Side-chain swaps in a minibinder against a Streptomyces DUF4254 domain-containing protein

Target sequence: MYRPHAHREFLDHLDGYIREAKKILDAWNVYSDEHTDLDGWPYDDHAYGLRQQQRDADTAAAFENLRAGAQHLLDTADAQLPLVPAGTAQSRWIYQLGVLRDALDRLTTLHEEWLRTRDSLPADAHPGTTVFDAALAEHHAECWSYLDDWATHGHVIGEINTAARHAPSPLAPAPTTRPARTTGRTAAARR

Starting binder sequence: DKEKRKLIRNAMNRFRSEFFREFQKEAAKLTNPDEKEKLREEFREEFRKERAELLEELEKIFEA

Predicted complex (target, then binder):
Amino acid sequence: MYRPHAHREFLDHLDGYIREAKKILDAWNVYSDEHTDLDGWPYDDHAYGLRQQQRDADTAAAFENLRAGAQHLLDTADAQLPLVPAGTAQSRWIYQLGVLRDALDRLTTLHEEWLRTRDSLPADAHPGTTVFDAALAEHHAECWSYLDDWATHGHVIGEINTAARHAPSPLAPAPTTRPARTTGRTAAARR
Amino acid sequence: DKEKRKLIRNAMNRFRSEFFREFQKEAAKLTNPDEKEKLREEFREEFRKERAELLEELEKIFEA
Repeated sequence: MYRPHAHREFLDHLDGYIREAKKILDAWNVYSDEHTDLDGWPYDDHAYGLRQQQRDADTAAAFENLRAGAQHLLDTADAQLPLVPAGTAQSRWIYQLGVLRDALDRLTTLHEEWLRTRDSLPADAHPGTTVFDAALAEHHAECWSYLDDWATHGHVIGEINTAARHAPSPLAPAPTTRPARTTGRTAAARR
Repeated sequence: DKEKRKLIRNAMNRFRSEFFREFQKEAAKLTNPDEKEKLREEFREEFRKERAELLEELEKIFEA
């Protein structure tokens, strides 16, 4: 059963993530281009690594609002695919949904592993300490490629939703008296 | 075209990120500065080779 207001909220979170993740990646690319030599190797590998950790952390933080709705978005997109008119369906959508699903499965596993790691740290390991911050940075680094998969391919969920919402109604009313160009359309079939 | 260049750029950025992260992990295991510098030199040389190979492969894929 389709729950439009919850789904719309999750779509808004997705759009927000994609926009923020692109902003983060663009800023990283500018930094990386300016701080690597002609072969692409960092001039200062310590400073480069710290900036990369910031990219990883910021991307993970941007995903947090989306996390709770991500599986629902995938399940809904799968249910919407049969509703998309054949003329508007894209063959790449199946592959892209697969990438998103695999990435979310990995992110879920990594999140559970992070919670266990966090809970096993020494009692004096708080945010800001070397032990805590190193463990968190490793977690963010392991997540990044999967978060980037969602930034790269997440728009497919919106494409499928838009295409499914414009599908003709099966109970379309009778055609109008307007002059037909090539085929008549019922007044209620416009979407 | 512009879309192919974006895809290649994204793939190269992901490659660099993963490669550099591997270097950082291996370097963190070492305490001797001479060993770290040797490791850095080895990783930099391998990076050059793999970057060139990946770029060539990606350009073939997107030109087909």

Every structure and binding outcome described here was computed, not measured.

According to the prediction, swapping the binder's Glu18 to Lys, Arg40 to Glu and Phe47 to Lys made it far worse at holding the target. On the second helix, Arg40 had formed a salt bridge with the target's Asp45, and Glu put like charges together instead. Lys47 still reached the target's Gly40 and Trp41, but without an aromatic face. Either change could have been costly, whereas position 18 had hardly touched the target.

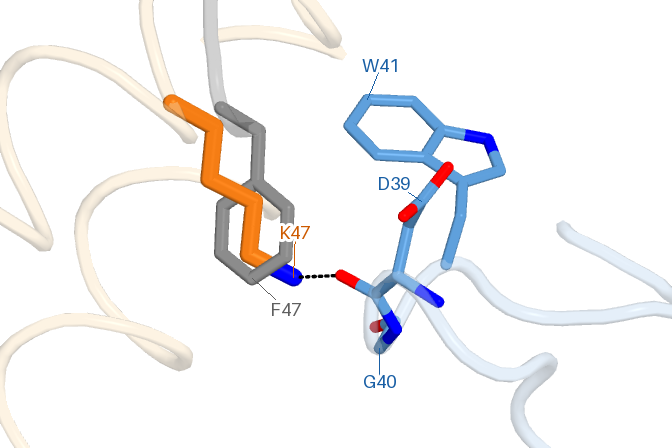
Phe47 to Lys beside the target's Asp39, Gly40 and Trp41, with the old side chain gray, the new one orange and target residues blue. Dashes in these pictures mark polar contacts in a single prediction; the discussion ignores those that don't recur across predictions.

Carrying Arg16 to Leu and Arg51 to Tyr, the binder was predicted to be weaker than the starting design. On the first helix, Arg16 had hydrogen-bonded to the target's Ser32, which Leu could not do. Position 51 only grazed the target's Asp39 before and after, so the lost polar contact seemed the likelier cause.

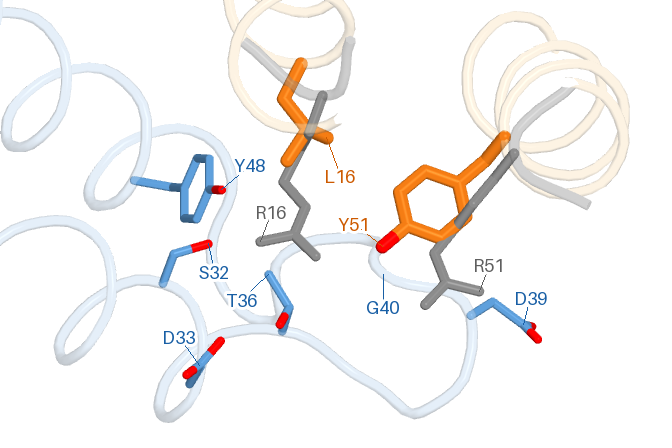
Arg16 to Leu and Arg51 to Tyr, with target residues including Ser32, Asp39 and Tyr48.

The expected effect of Arg9 to Val, Phe20 to Asp and Arg51 to Tyr was much weaker binding. Phe20 had rested against the target's Pro42, Asp45, Tyr48 and Gly49. Asp exchanged that packing for a hydrogen bond to the target's Gln52, probably a poor trade so near an acidic patch. Val9 also gave up a salt bridge to the target's Asp33, and Tyr51 settling on its Gly40 did not compensate.

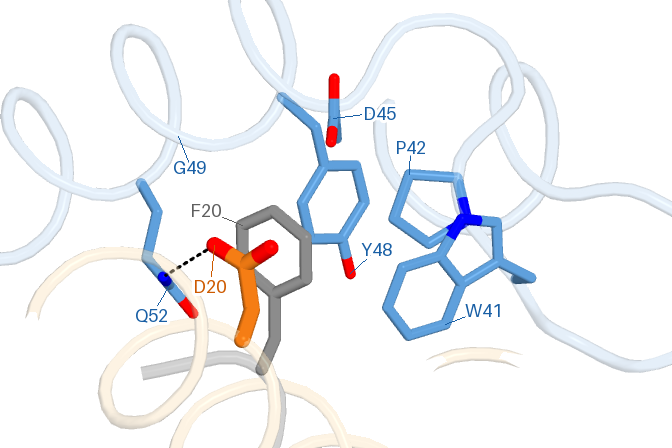
Phe20 to Asp, with target residues including Pro42, Asp45, Tyr48 and Gln52.

Arg14 to Gln, Gln24 to Met and Arg48 to Lys together improved predicted binding, and this mutant became the best design so far. Gln14 stayed against the target's Trp144 but lost the arginine's salt bridges to Asp148 and Asp149 and its hydrogen bond to Ser145. Met24 barely reached the target, and Lys48 preserved the salt bridge to its Asp39. These contacts did not explain the gain.

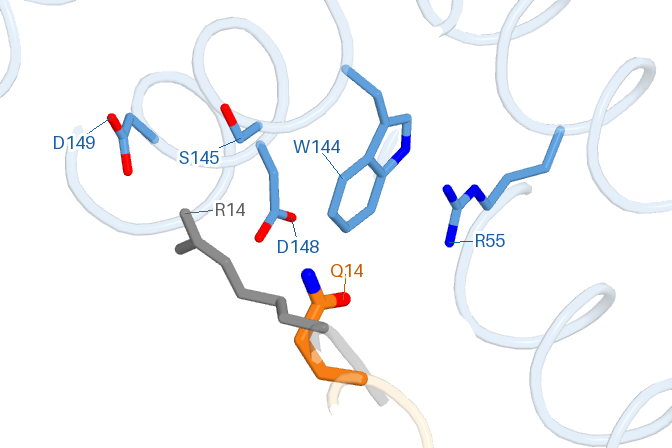
Arg14 to Gln near the target's Trp144, Ser145, Asp148 and Asp149.

With Asn10 to Ser and Arg16 to Gln added, the binder was expected to bind more avidly than the best design so far, and both swaps were kept. The binder shifted, and Ser10 hydrogen-bonded to the target's Asp148 and Thr152, where Asn had only brushed Asn29. Gln16 left the arginine's partners on the target, Ser32, Asp33 and Thr36, but held on to Tyr48 and gained a hydrogen bond to Gln52. Shorter polar side chains may have suited the new position better.

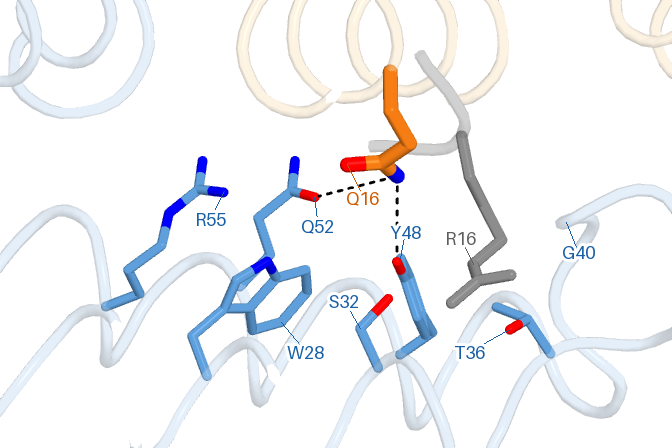
Arg16 to Gln, with target residues including Ser32, Tyr48 and Gln52.

Set against that design, the mutant with Glu18 to Pro, Phe23 to Tyr and Phe62 to Tyr was computed to bind better, and it became the best design so far. Tyr23 retained the ring's packing on the target's Trp41 and Asp45, while its hydroxyl added a hydrogen bond to Asp45. That was the most plausible source of the gain, although the swap was not tested alone. Positions 18 and 62 made no lasting contact with the target.

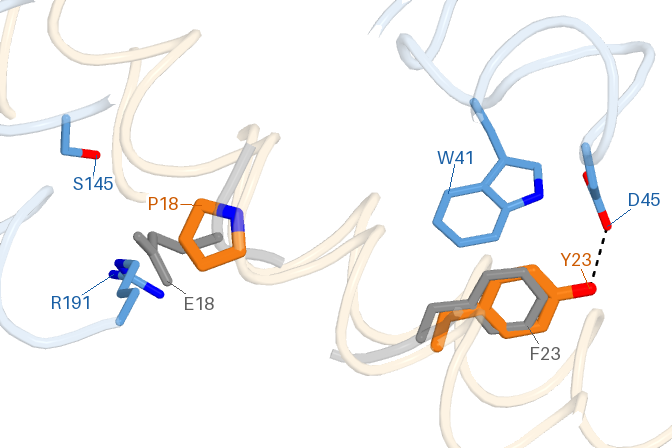
Phe23 to Tyr and Glu18 to Pro, with target residues including Trp41, Asp45 and Ser145.

The prediction had Arg9 to His, Ser10 to Asn and Arg44 to Trp making the binder far worse at holding the target. His9 lost the arginine's hydrogen bonds to the target's Asn29 and its salt bridge to Asp33, and Asn10 lost the serine's hydrogen bonds. Trp44 still lay against the target's Trp41 but could not pair with Asp37 and Asp39 as Arg had. Both helices had thus shed polar anchors.

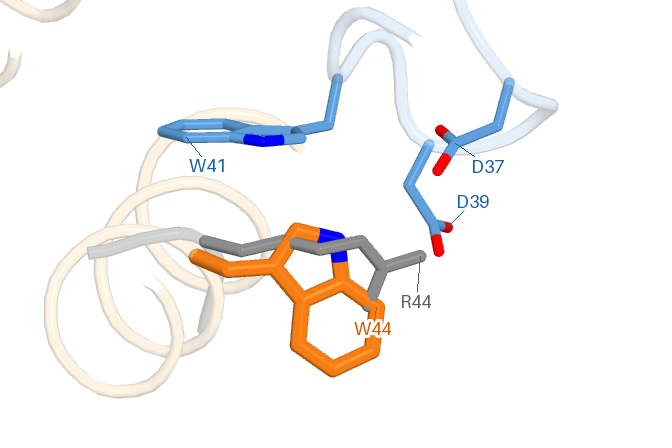
Arg44 to Trp beside the target's Asp37, Asp39 and Trp41.

Carrying Ser10 to Gly, Phe15 to Asn and Phe47 to Ile, the binder was modelled as much weaker than the best design so far. Gly10 had no hydroxyl to offer the target's Asp148 and Thr152, and glycine also tends to destabilize helices. Ile47 reached the target's Trp41 but no longer covered Gly40. Position 15 stayed off the interface, though an effect on the fold could not be excluded.

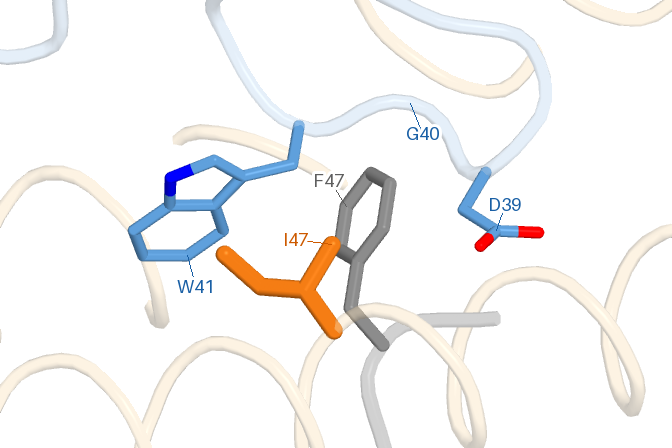
Phe47 to Ile beside the target's Asp39, Gly40 and Trp41.

The predicted effect of Gln14 to Ile and Phe43 to Met was that binding got weaker. By this stage Gln14 hydrogen-bonded to the target's Asp148, Asp149 and the backbone of Ser145, which a hydrocarbon side chain could not do. Met43 only skimmed the target's Trp41, where Phe had packed. The binder's Gln16 also lost its contacts, so the cost may have been spread across several sites.

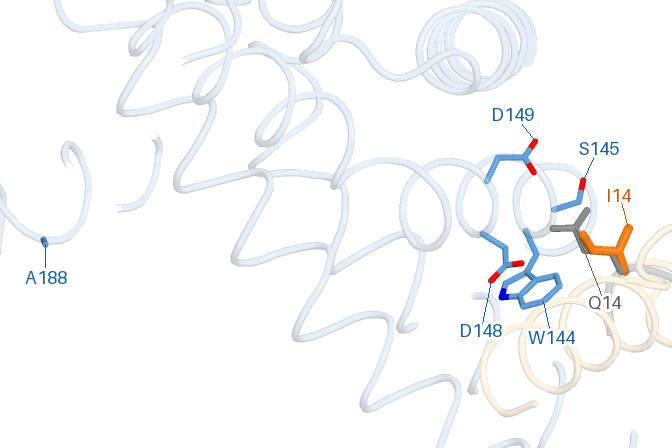
Gln14 to Ile near the target's Trp144, Ser145, Asp148 and Asp149.

Lys6 to Ala, Arg44 to Ala and Phe47 to Tyr severely impaired modelled binding. Ala6 removed a positive charge near the target's Lys22, and Tyr47 kept its packing on the target's Gly40 and Trp41, so neither looked harmful. Ala44, however, lost the salt bridges to the target's Asp37 and Asp39, as Trp44 had, making it the leading suspect. The binder also shifted, drawing its Arg9 away from the target's Asn29.

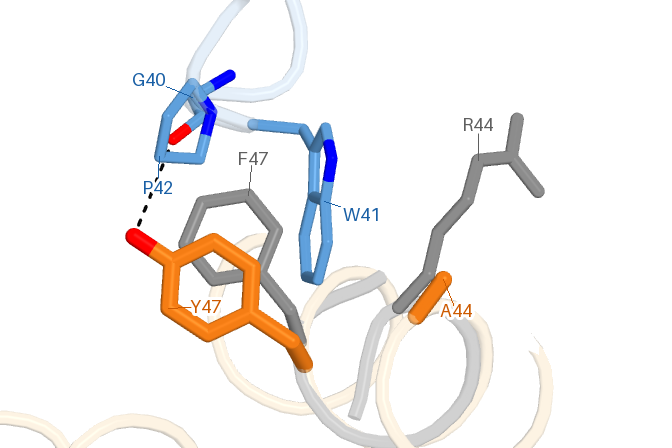
Phe47 to Tyr and Arg44 to Ala by the target's Gly40, Trp41 and Pro42, with the old binder laid onto the new pose.

The binder with Lys48 to Arg, Arg51 to Gln and Glu57 to Asp was expected to bind about as avidly as the best design so far, which stayed in place. Arg48 touched the target's Asp39 without the lysine's salt bridge, and Gln51 hydrogen-bonded to the backbone of Asp39 where Arg had packed. Position 57 was out of contact. This edge of the interface apparently accepted different long, polar side chains.

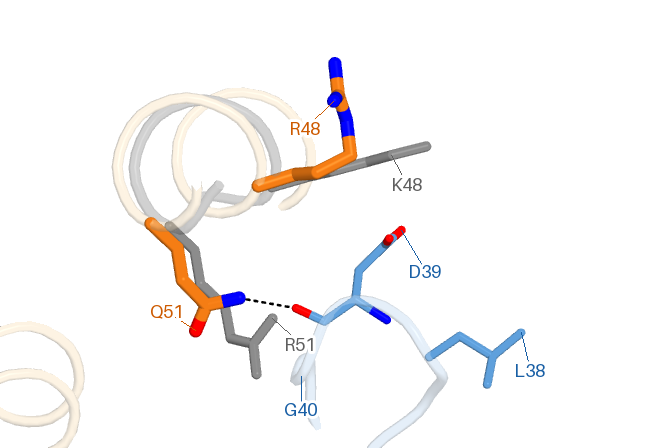
Arg51 to Gln and Lys48 to Arg beside the target's Leu38, Asp39 and Gly40.

Compared with the best design so far, the mutant with Phe43 to Ile, Phe47 to Leu and Lys48 to Ser was computed to bind far worse. Both aliphatic replacements still touched the target's Trp41, but Leu47 lost Gly40, and Ser48 made a hydrogen bond to the target's Asp39 in place of a salt bridge. The binder shifted, and its Arg9 and Ser10 lost hydrogen bonds. The flat rings may have helped to seat the whole binder.

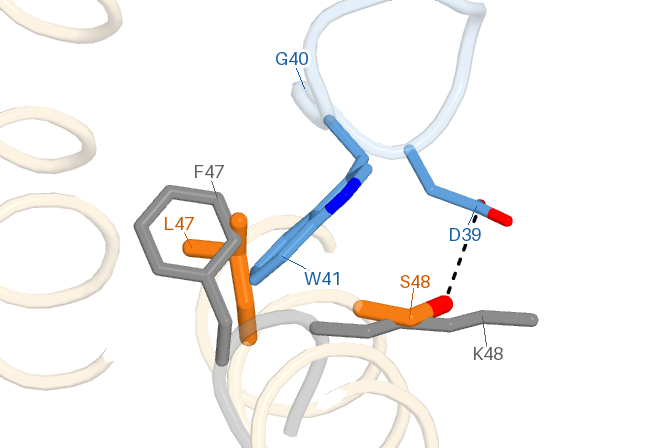
Phe47 to Leu and Lys48 to Ser beside the target's Asp39, Gly40 and Trp41.

According to the prediction, Gln16 to Ile and Phe47 to Ser left the binder with a far poorer hold on the target. In a shifted pose, Ile16 lay against the target's Trp41 and lacked the hydrogen bonds to Tyr48 and Gln52, while Ser47 no longer covered the target's Gly40. The result echoed earlier mutants with a nonpolar residue at 16 or no ring at 47.

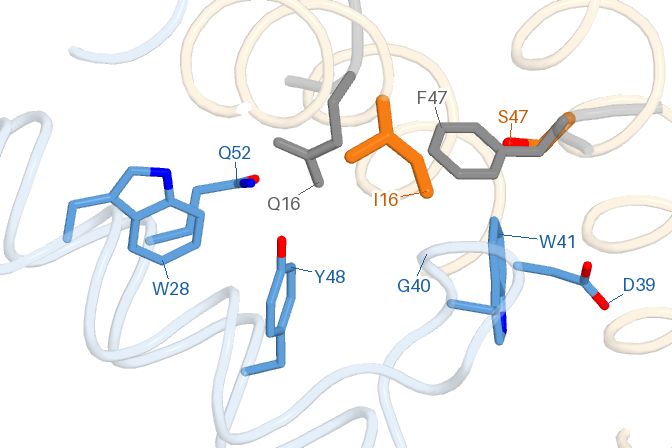
Gln16 to Ile and Phe47 to Ser, with target residues including Gly40, Trp41, Tyr48 and Gln52.

Carrying Glu26 to Gln, Glu41 to Ala and Phe47 to Tyr, the binder was predicted to be much the same as the best design so far, and the swaps were not kept. Positions 26 and 41 had no stable target contact, and Tyr47 covered the target's Gly40 and Trp41 as Phe did. This suggested that the earlier mutant containing Tyr47 had suffered from its other swaps.

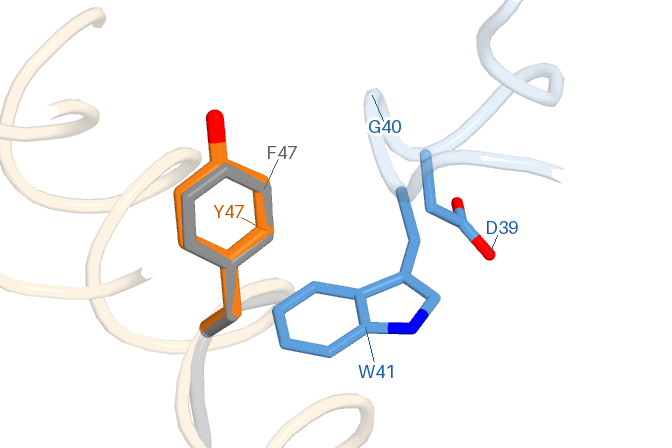
Phe47 to Tyr beside the target's Asp39, Gly40 and Trp41.

The expected effect of Phe15 to Leu, Thr31 to Ser and Glu63 to Gly was that binding got neither appreciably stronger nor weaker. These positions, in the binder's first helix, connecting loop and second helix respectively, made no lasting target contact before or after. None of the swaps was carried forward.

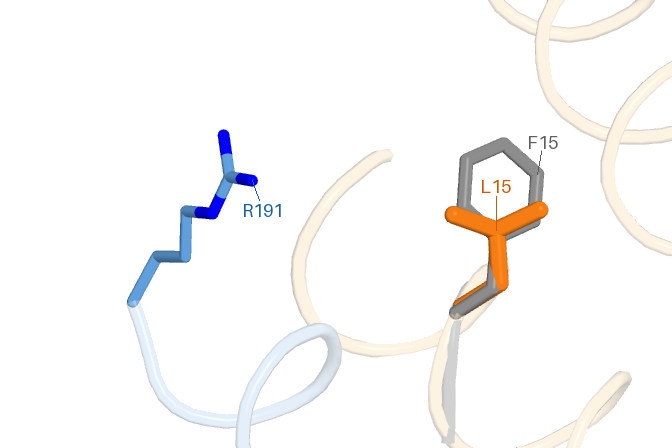
Phe15 to Leu, with the target's Arg191.

Arg51 to Lys and Glu57 to Met made little difference to predicted binding and were not kept. Like Gln before it, Lys51 hydrogen-bonded to the backbone of the target's Asp39, and position 57 remained out of contact. The binder's Lys48 lost its salt bridge to Asp39, again suggesting that this pairing was dispensable.

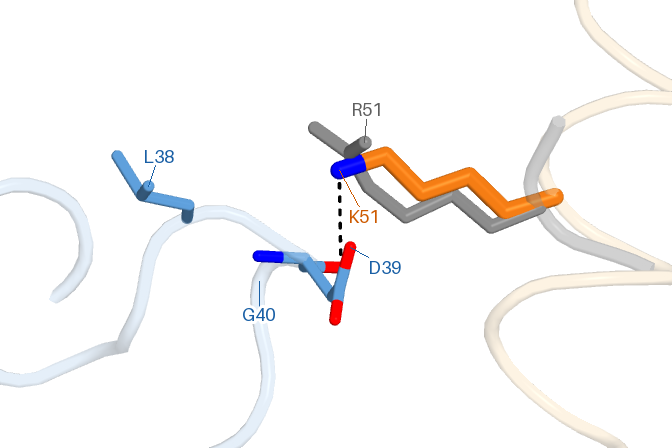
Arg51 to Lys beside the target's Leu38, Asp39 and Gly40.

The best design overall combined Asn10 to Ser, Arg14 to Gln, Arg16 to Gln, Glu18 to Pro, Phe23 to Tyr, Gln24 to Met, Arg48 to Lys and Phe62 to Tyr. It was predicted to bind far better than the start, with a confidently modelled interface.

Final binder sequence: DKEKRKLIRSAMNQFQSPFFREYMKEAAKLTNPDEKEKLREEFREEFKKERAELLEELEKIYEA

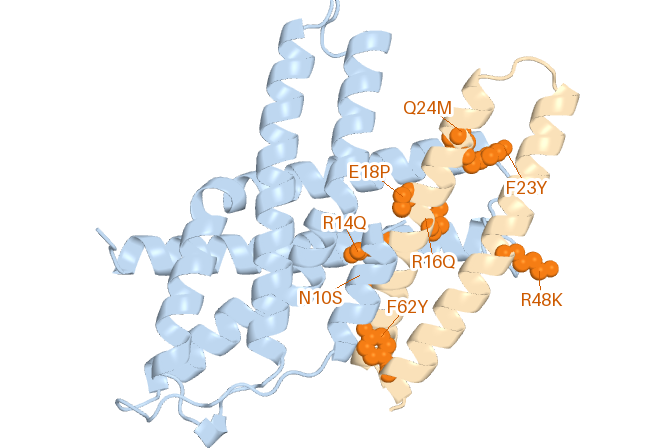
The whole final complex, with the target pale blue, the binder pale orange and side chains that differ from the start as orange spheres.

Because swaps were always tested in groups, the preference at any one position remained an inference. The predictions favored aromatic rings around the target's Trp41, supplied by the binder's Phe19, Phe20, Tyr23, Phe43 and Phe47. Position 47 accepted Phe or Tyr, both of which also covered the target's Gly40, and Tyr23 added a hydrogen bond to its Asp45. They also favored arginines facing the target's acids: Arg9 at Asp33, Arg40 at Asp45, and Arg44 at Asp37 and Asp39. Along the first helix they favored neutral hydrogen-bonding side chains, with Ser10 meeting the target's Asp148 and Thr152, Gln14 its Ser145, Asp148 and Asp149, and Gln16 its Tyr48 and Gln52.

Binder positions 48 and 51 tolerated several long, polar residues, and some positions away from the interface changed with little effect. The predictions argued against acidic residues at 20 or 40, aliphatic ones at 14 or 16, removing the rings at 43 or 47, and giving up Arg9, Ser10 or Arg44.